# Antibody Fv mutants against a Duganella AlpA family phage regulatory protein

Target, an AlpA family phage regulatory protein from Duganella (possibly a single domain): MTTRPLTTKELLTPGRVLILRPQLLQKVPLSVRTIHDMEKRGEFPKHFTISPTKVAWDLAEVDAWIAERKASSGQARRPGHKKASS

Starting Fv, numbered sequentially along each chain: VH: EVQLVESGAEVKKPGASVKVSCKASGYTFTDYLIHWVRQAPGQRLEWMGWILVEKGSAKYSQKFQDRVTITRDTSASTAYMELSSLRSEDTAIYYCARRHEQEPGSRRPNPPLGLGYWGQGTLVTVSS VL: QSALTQPASVSGSPGQSITISCTGTSSELGEYSEVSWFQQHPGKAPKLMLYDNSKRPSGVSSRFSGSKSGNTASLTISGLQAEDEADYYCSSVLKSFIYVFGGGTKLTVL

Structure prediction before any mutation:
Amino acid sequence: MTTRPLTTKELLTPGRVLILRPQLLQKVPLSVRTIHDMEKRGEFPKHFTISPTKVAWDLAEVDAWIAERKASSGQARRPGHKKASS
Amino acid sequence: EVQLVESGAEVKKPGASVKVSCKASGYTFTDYLIHWVRQAPGQRLEWMGWILVEKGSAKYSQKFQDRVTITRDTSASTAYMELSSLRSEDTAIYYCARRHEQEPGSRRPNPPLGLGYWGQGTLVTVSS
Amino acid sequence: QSALTQPASVSGSPGQSITISCTGTSSELGEYSEVSWFQQHPGKAPKLMLYDNSKRPSGVSSRFSGSKSGNTASLTISGLQAEDEADYYCSSVLKSFIYVFGGGTKLTVL
């Protein structure tokens, strides 16, 4: 999958919020390398190129990813299983 | 038990707007996205968008983004889809849907994204 | 423009096995996409039969199985029954939570 520049219409769409890397890292406390590797594997929302030197993420996509990870973690990571004694 | 109950059928004229509601019960409403999917007569299912209920932010398919607005009222456990500037080709059944839950004990890092729960559908008819 | 390709119809006799294919581009149905299958009877909402390529929700018969290889997913129904007569849709979803559906396959049980 490839990253593409946002069109002018997409940038001006009401309600759409883009965040840059500093804001992303505040919301997702993972290393830059980890996020990069996850994007390449299709495990994290893809960035957009907004200039030759700047990339952005769709805040709604990032927030949805966070919410789904929290839901998965709560379902999959029960405290250590205790065996019922007979 | 998870349930999504939609508002009743609507008949609209071209150029009007329609707002369909989807009341959720049986789970914590803010824990899941709500999706909207439509199906015109004899046509395939078409994804329209979703709302992150917790924050109220939404994402729309490119086809509908200029005309669709998805919102929610967390105190009413209800999501809404509004489609404006209706045309005859917007005649369809409109569904709300939620993803299937993670299996207990799953070790996968990503939750399943299959749409496991559906409203009964709302027929919107657009005729002059 | 994006749509997954399914055969328009398929038929089988009670007791037989049938397979419905679902094909897309690598961006639609590649290594990192999750495929779901839905059964839809006339006048009813879709029912999730398989998710995450091959997993069955609780309450779905083990006669329904699925696989994905390359850019093709498959739904197999073994021991075909009259109640299996319905439309079947595949879908794929990407990590940006964009969903793509197939055109649907009408299954007839003769």

All structures and effects described here come from computational prediction, and none rests on a binding measurement.

## The heavy-chain loops

VH K59H, in CDR-H2, is predicted to weaken binding relative to the starting design, which remains the incumbent. VH Lys59 forms salt bridges with target Asp58 and Glu61, although it also lies near the like-charged target Arg16. The mutant cannot be placed with confidence. Histidine is shorter and mostly uncharged, so it probably fails to pair with these acids.

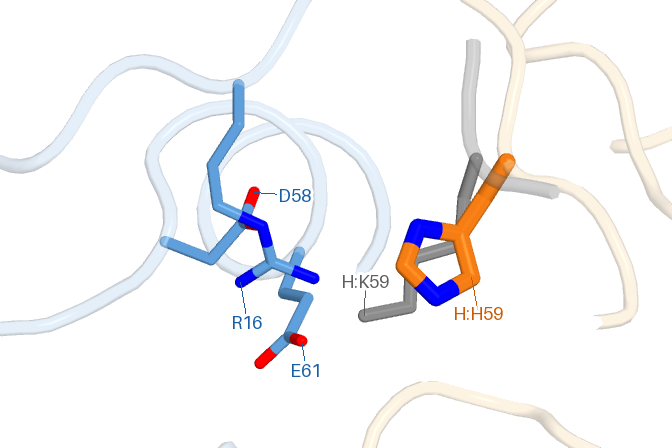
VH K59H with target Arg16, Asp58 and Glu61, showing the old side chain in gray, the new one in orange and target residues in blue. Here and below, any dashes link polar atoms that lie close in one sampled model; some don't hold up in repeat predictions, and the text doesn't count them.

VH P104K, in CDR-H3, is predicted to be neutral and is not kept. The pose shifts, but neither proline nor lysine holds a steady contact with the target, so the added charge appears to have no partner.

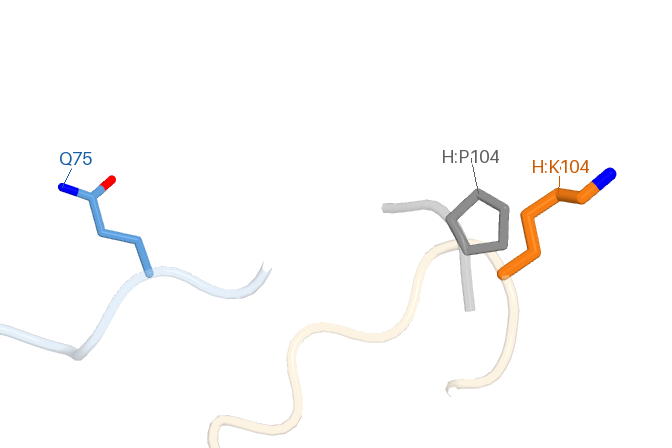
VH P104K with target Gln75.

VH D31T, in CDR-H1, comes out ahead in the prediction and becomes the incumbent. The aspartate has no stable contact, whereas threonine packs against target Ala71. A small, uncharged side chain bearing a methyl group plausibly suits this alanine better than a carboxylate does. The pose also moves, costing the VH Lys59 salt bridge to target Asp58 and the VH Pro111 contact with target Ser72, so the gain may not be purely local.

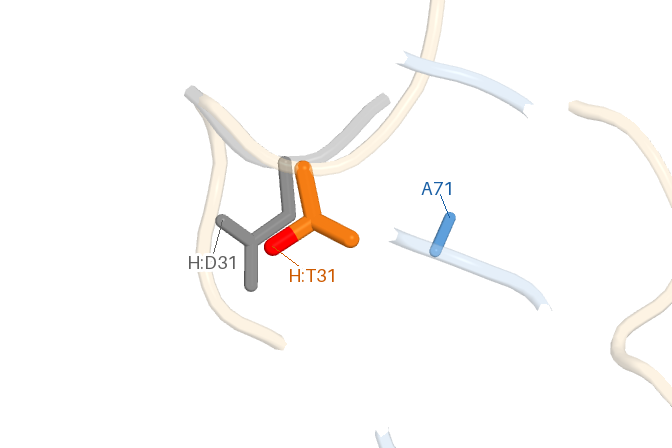
VH D31T with target Ala71.

## CDR-H3 and the light-chain edge

The double mutant VH R107F with VL Y32W is predicted to diminish binding and is set aside. VH Arg107, in CDR-H3, has no lasting target contact, while VL Tyr32, in CDR-L1, rests against target Arg41. The mutant has no reliable pose. Tryptophan may be too bulky beside the arginine, or phenylalanine may disturb CDR-H3, but the two effects cannot be separated.

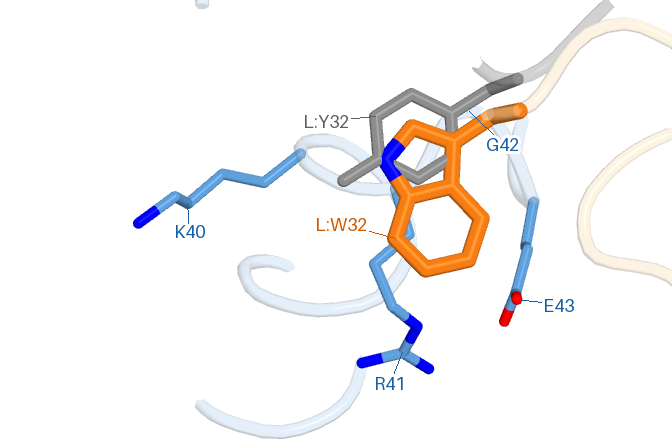
VL Y32W, laid onto the incumbent's pose, with target Lys40, Arg41, Gly42 and Glu43.

Combining VH P111I with VL Y32F leaves predicted binding about the same, and the incumbent stands. In CDR-H3, isoleucine keeps the proline's contact with target Glu68 and adds target Arg69. VL Phe32 lies against target Arg41 as the tyrosine does, suggesting that this contact does not need the hydroxyl. Elsewhere, VH Gln65 reaches target Thr13 and VL Lys95 leaves target Gly42.

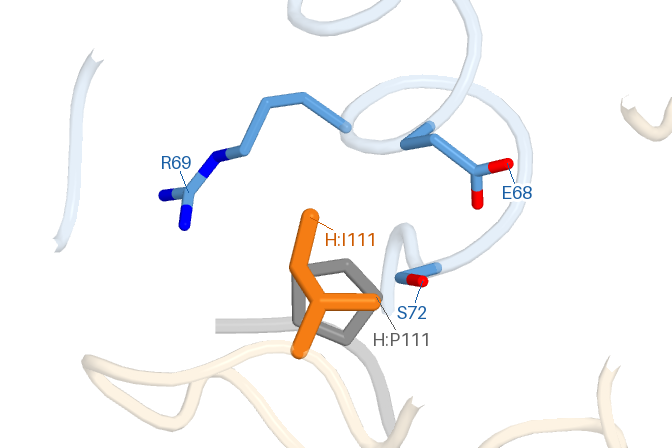
VH P111I with target Glu68, Arg69 and Ser72.

VL K95G, in CDR-L3, is predicted to strengthen binding and is carried forward with VH D31T. The lysine packs against target Gly42, while glycine only grazes Gly42, Phe44 and Pro45 in the same target loop. These faint contacts do not by themselves explain the gain. Removing a long side chain may let the two loops fit more comfortably.

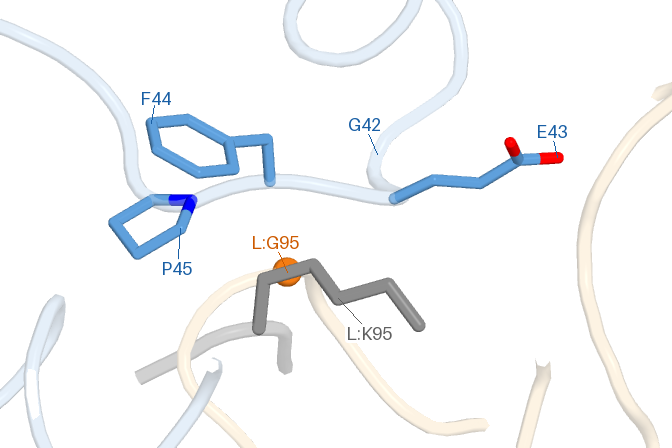
VL K95G with target Gly42, Glu43, Phe44 and Pro45.

For VH P109Y, in CDR-H3, the predicted effect is neutral, and proline stays. The backbone hydrogen bond from this position to target Arg69 disappears, and tyrosine finds no steady contact to replace it. That bond seems to contribute little in this design.

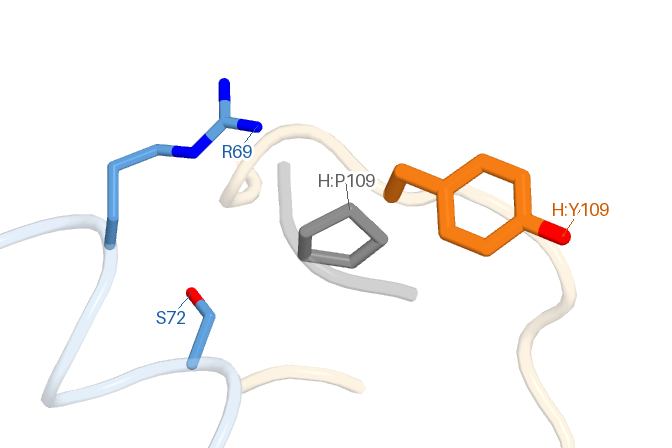
VH P109Y with target Arg69 and Ser72.

## Along the target helix

VH R99S, at the base of CDR-H3, comes out far behind in the prediction and is discarded. The arginine both packs against target Glu68 and forms a salt bridge with it. With serine, no dependable pose emerges, probably because the short, neutral side chain offers neither the reach nor the charge.

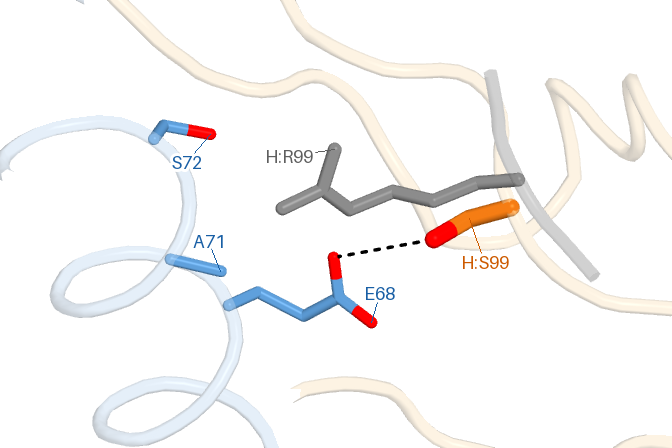
VH R99S with target Glu68, Ala71 and Ser72.

VH L52N, in CDR-H2, makes little difference to predicted binding and is not adopted. Leucine sits against target Asp63 and Ala64, whereas asparagine only brushes these residues and target Ala67. VH Tyr32 gains a contact with target Ala71, and VH Asn110 packs and hydrogen-bonds with target Glu43, while VH Gln62 loses a hydrogen bond to target Glu10. These changes may offset one another, but the position appears to tolerate a polar residue of similar size.

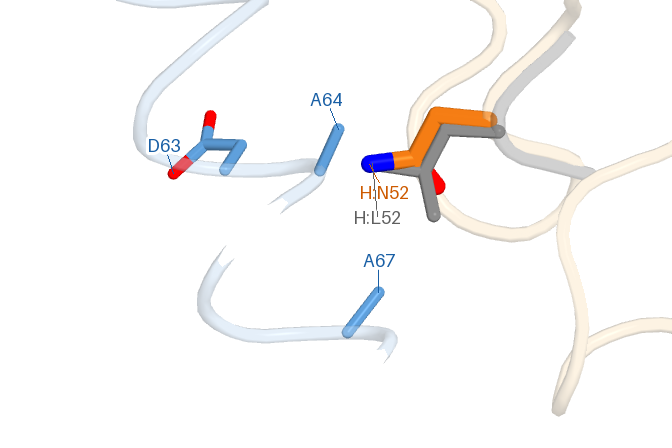
VH L52N with target Asp63, Ala64 and Ala67.

The conservative CDR-H3 mutation VH R108K is also predicted to be neutral, leaving the incumbent in place. Arginine has no persistent contact, and lysine comes only marginally within reach of target Ser72. The charge is preserved at a position that seems peripheral.

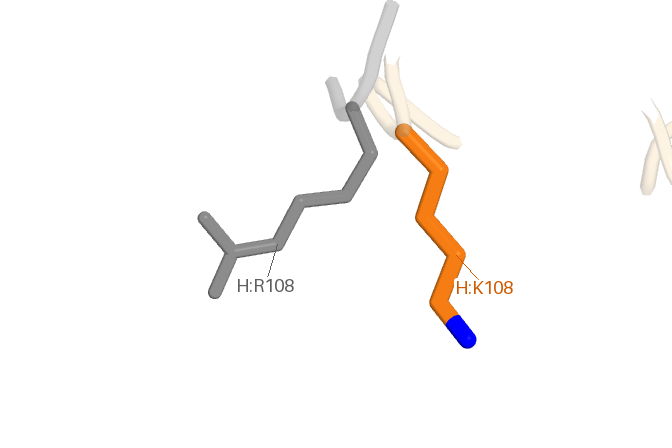
VH R108K, with no target residue close enough to be drawn.

## CDR-H3 and CDR-L3 between the target's loop and helix

Together, VH S106G and VH P112F, both in CDR-H3, are predicted to boost binding greatly, and both join the incumbent. VH position 106 has no steady contact before or after. VH Pro112 makes only glancing contact with target Ser72, whereas phenylalanine packs against target Glu43 in the loop and Trp65 in the helix.

VH Tyr32 also gains target Ala71, VH Pro109 gains target Ser72, and VH Leu33 forms a backbone hydrogen bond to target Glu68. The VH Asn110 hydrogen bond to target Arg69 is lost. An aromatic ring against tryptophan is a plausible source of the gain, but glycine may also help the loop rearrange, and neither mutation is tested alone.

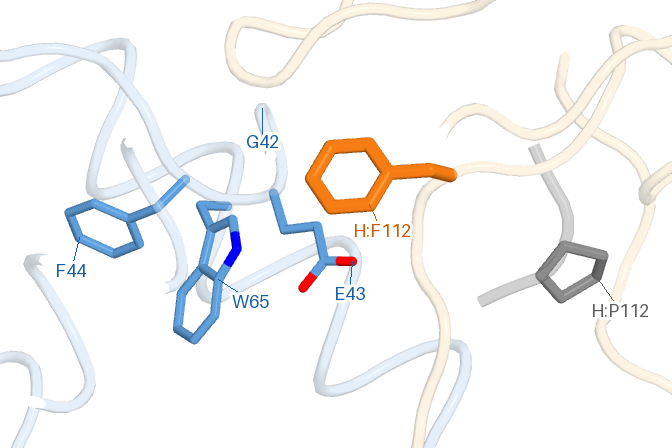
VH P112F, with the old binder laid onto the new pose, beside target Gly42, Glu43, Phe44 and Trp65.

VH R99M is predicted to be deleterious and is dropped. In the current incumbent, the arginine adds hydrogen bonds to target Ser72 and the target Glu68 backbone to its packing and salt bridge with Glu68. Methionine retains only the packing. VH Pro109 also loses target Ser72, and VH Phe112 loses target Trp65. A long, flexible side chain seems able to fill the space without replacing the polar interactions.

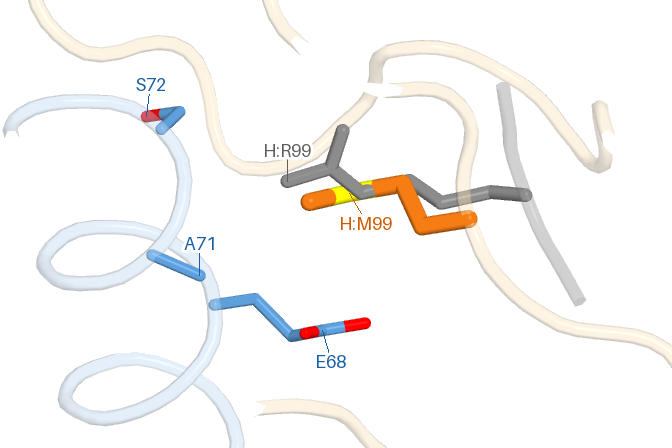
VH R99M with target Glu68, Ala71 and Ser72.

With VH R99N, binding is predicted to weaken sharply, so arginine is retained. The mutant's pose is uncertain. Asparagine can donate hydrogen bonds, but it is uncharged and probably too short to reproduce the arginine's contacts with target Glu68 and Ser72.

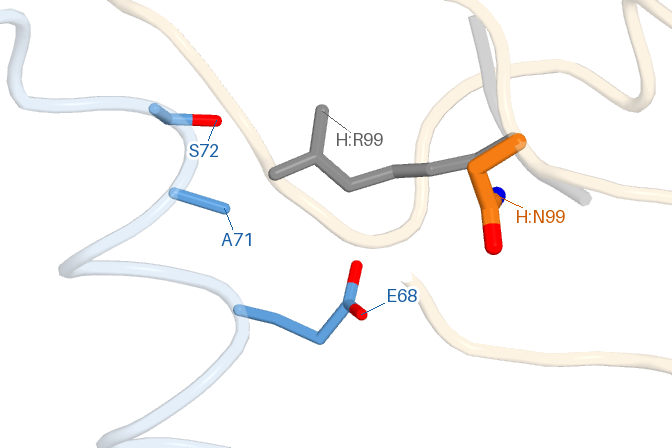
VH R99N, laid onto the incumbent's pose, with target Glu68, Ala71 and Ser72.

The CDR-L3 pair VL S96F and VL F97L falls far behind in the prediction and is not kept. VL Ser96 contacts target Glu61, while its phenylalanine replacement lies against target Phe44, Pro45, Ala64 and Trp65. VL Phe97 packs against target Ala64, Trp65 and Glu68, but leucine scarcely reaches Ala64 and Glu68.

The pose shifts, and VH Phe112 picks up target Gly42. VH Leu33 loses its hydrogen bond to target Glu68, VH Lys55 its salt bridge to target Asp63, and VH Pro109 its contact with target Ser73. Moving the ring along the loop by one residue appears to unsettle the wider interface, though either mutation could be responsible.

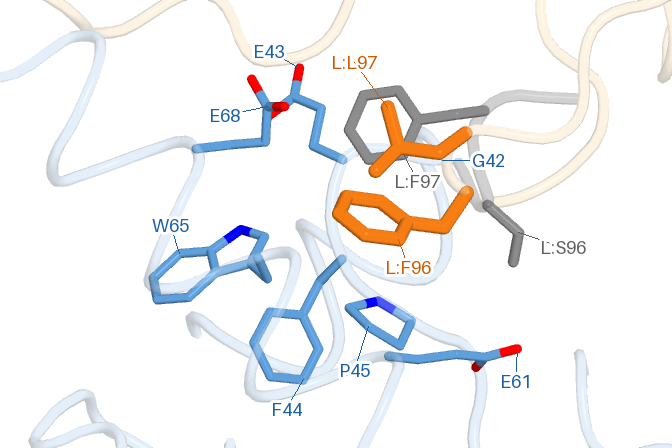
VL S96F and VL F97L with target Gly42, Glu43, Phe44, Pro45, Glu61, Trp65 and Glu68.

VH R99L is predicted to be strongly deleterious, and the incumbent is unchanged. No confident pose is found. Leucine cannot form the arginine's salt bridge with target Glu68 or its side-chain hydrogen bonds. Being branched and shorter, it may also miss the packing that methionine preserves.

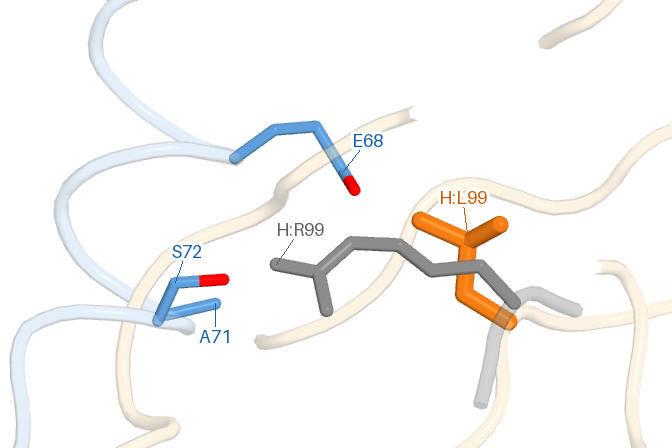
VH R99L, laid onto the incumbent's pose, with target Glu68, Ala71 and Ser72.

## Heavy-chain packing positions

VH L52W is predicted to diminish binding markedly and is rejected. Leucine fits against target Asp63 and Ala64, but the tryptophan mutant has no trustworthy placement. Since asparagine is tolerated here, the likely problem is an indole ring too large for the space beside the helix.

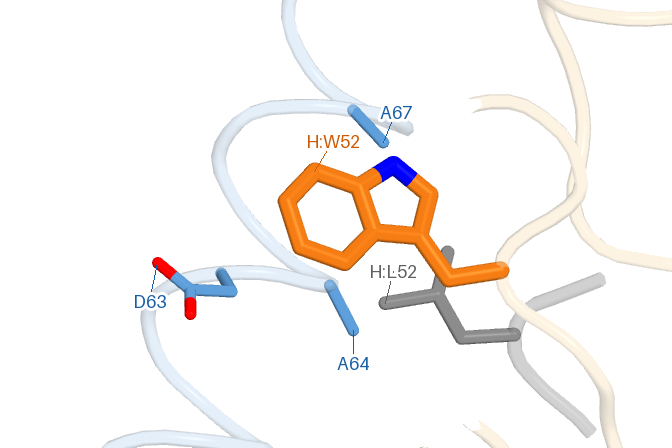
VH L52W with target Asp63, Ala64 and Ala67.

VH F112K comes out behind in the prediction, so phenylalanine stays. The packing against target Glu43 and Trp65 is lost, and lysine forms no steady contact, even with the glutamate. The pose shifts, removing the backbone hydrogen bonds from VH Leu33 to target Glu68 and from VH Asn110 to target Ser72. This supports a role for the ring and suggests that the site favors nonpolar packing over charge pairing.

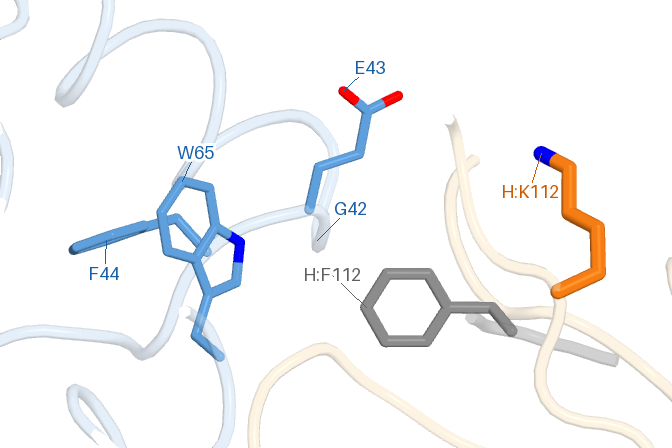
VH F112K with target Gly42, Glu43, Phe44 and Trp65.

VH Y32F, in CDR-H1, leaves predicted binding essentially unchanged and is not carried forward. Both rings pack against target Ala71, so the hydroxyl appears dispensable.

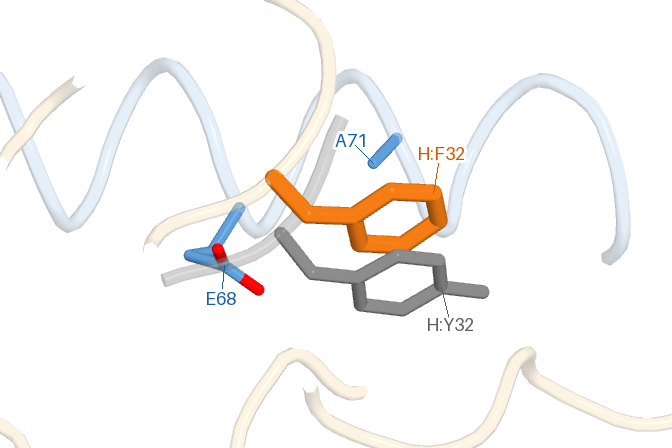
VH Y32F with target Glu68 and Ala71.

## The best design and what the target favors

The best design carries VH D31T, VH S106G, VH P112F and VL K95G. It comes out far ahead of the starting design in the prediction, with a confidently modelled interface.

Best design: VH: EVQLVESGAEVKKPGASVKVSCKASGYTFTTYLIHWVRQAPGQRLEWMGWILVEKGSAKYSQKFQDRVTITRDTSASTAYMELSSLRSEDTAIYYCARRHEQEPGGRRPNPFLGLGYWGQGTLVTVSS VL: QSALTQPASVSGSPGQSITISCTGTSSELGEYSEVSWFQQHPGKAPKLMLYDNSKRPSGVSSRFSGSKSGNTASLTISGLQAEDEADYYCSSVLGSFIYVFGGGTKLTVL

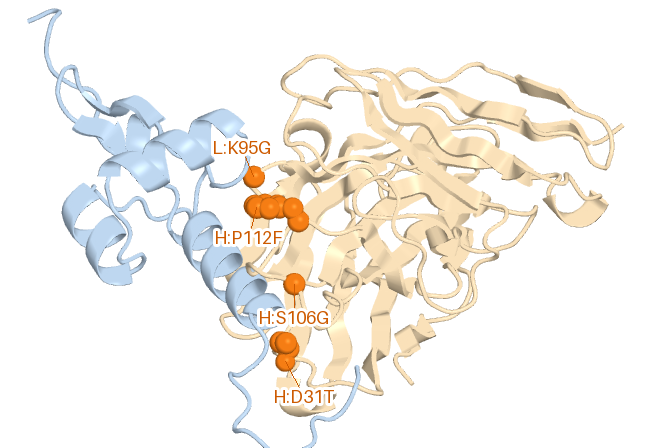
The whole final complex, with the target in pale blue, the binder in pale orange and side chains that differ from the start as orange spheres.

The predictions favor a binder that covers the target helix from Ala60 to Ser73 and reaches the neighboring loop at Gly42 and Glu43. The clearest preference is for arginine at VH 99, paired with target Glu68 and hydrogen-bonded to target Ser72. Every replacement tried is predicted to be deleterious, methionine least so. Lysine is favored over histidine at VH 59, facing target Glu61, and VH Lys55 supplies another salt bridge to target Asp63.

Around target Trp65, the predictions favor aromatic packing from VH Phe112 and VL Phe97, although the latter is changed only alongside its neighbor. VH Leu33 and VH Trp50 cover target Ala64 but are untested. Target Ala71 suits threonine at VH 31 and either tyrosine or phenylalanine at VH 32. Glycine is favored at VL 95, where the best design makes a backbone-to-backbone hydrogen bond with target Gly42.

The predictions argue against giving up the positive charge at VH 59 or VH 99, placing a bulky ring at VH 52, putting lysine at VH 112, or moving the CDR-L3 ring from VL 97 to VL 96. The mutations tried at VH 104, 108 and 109 have little predicted effect, so these parts of CDR-H3 appear to offer some latitude.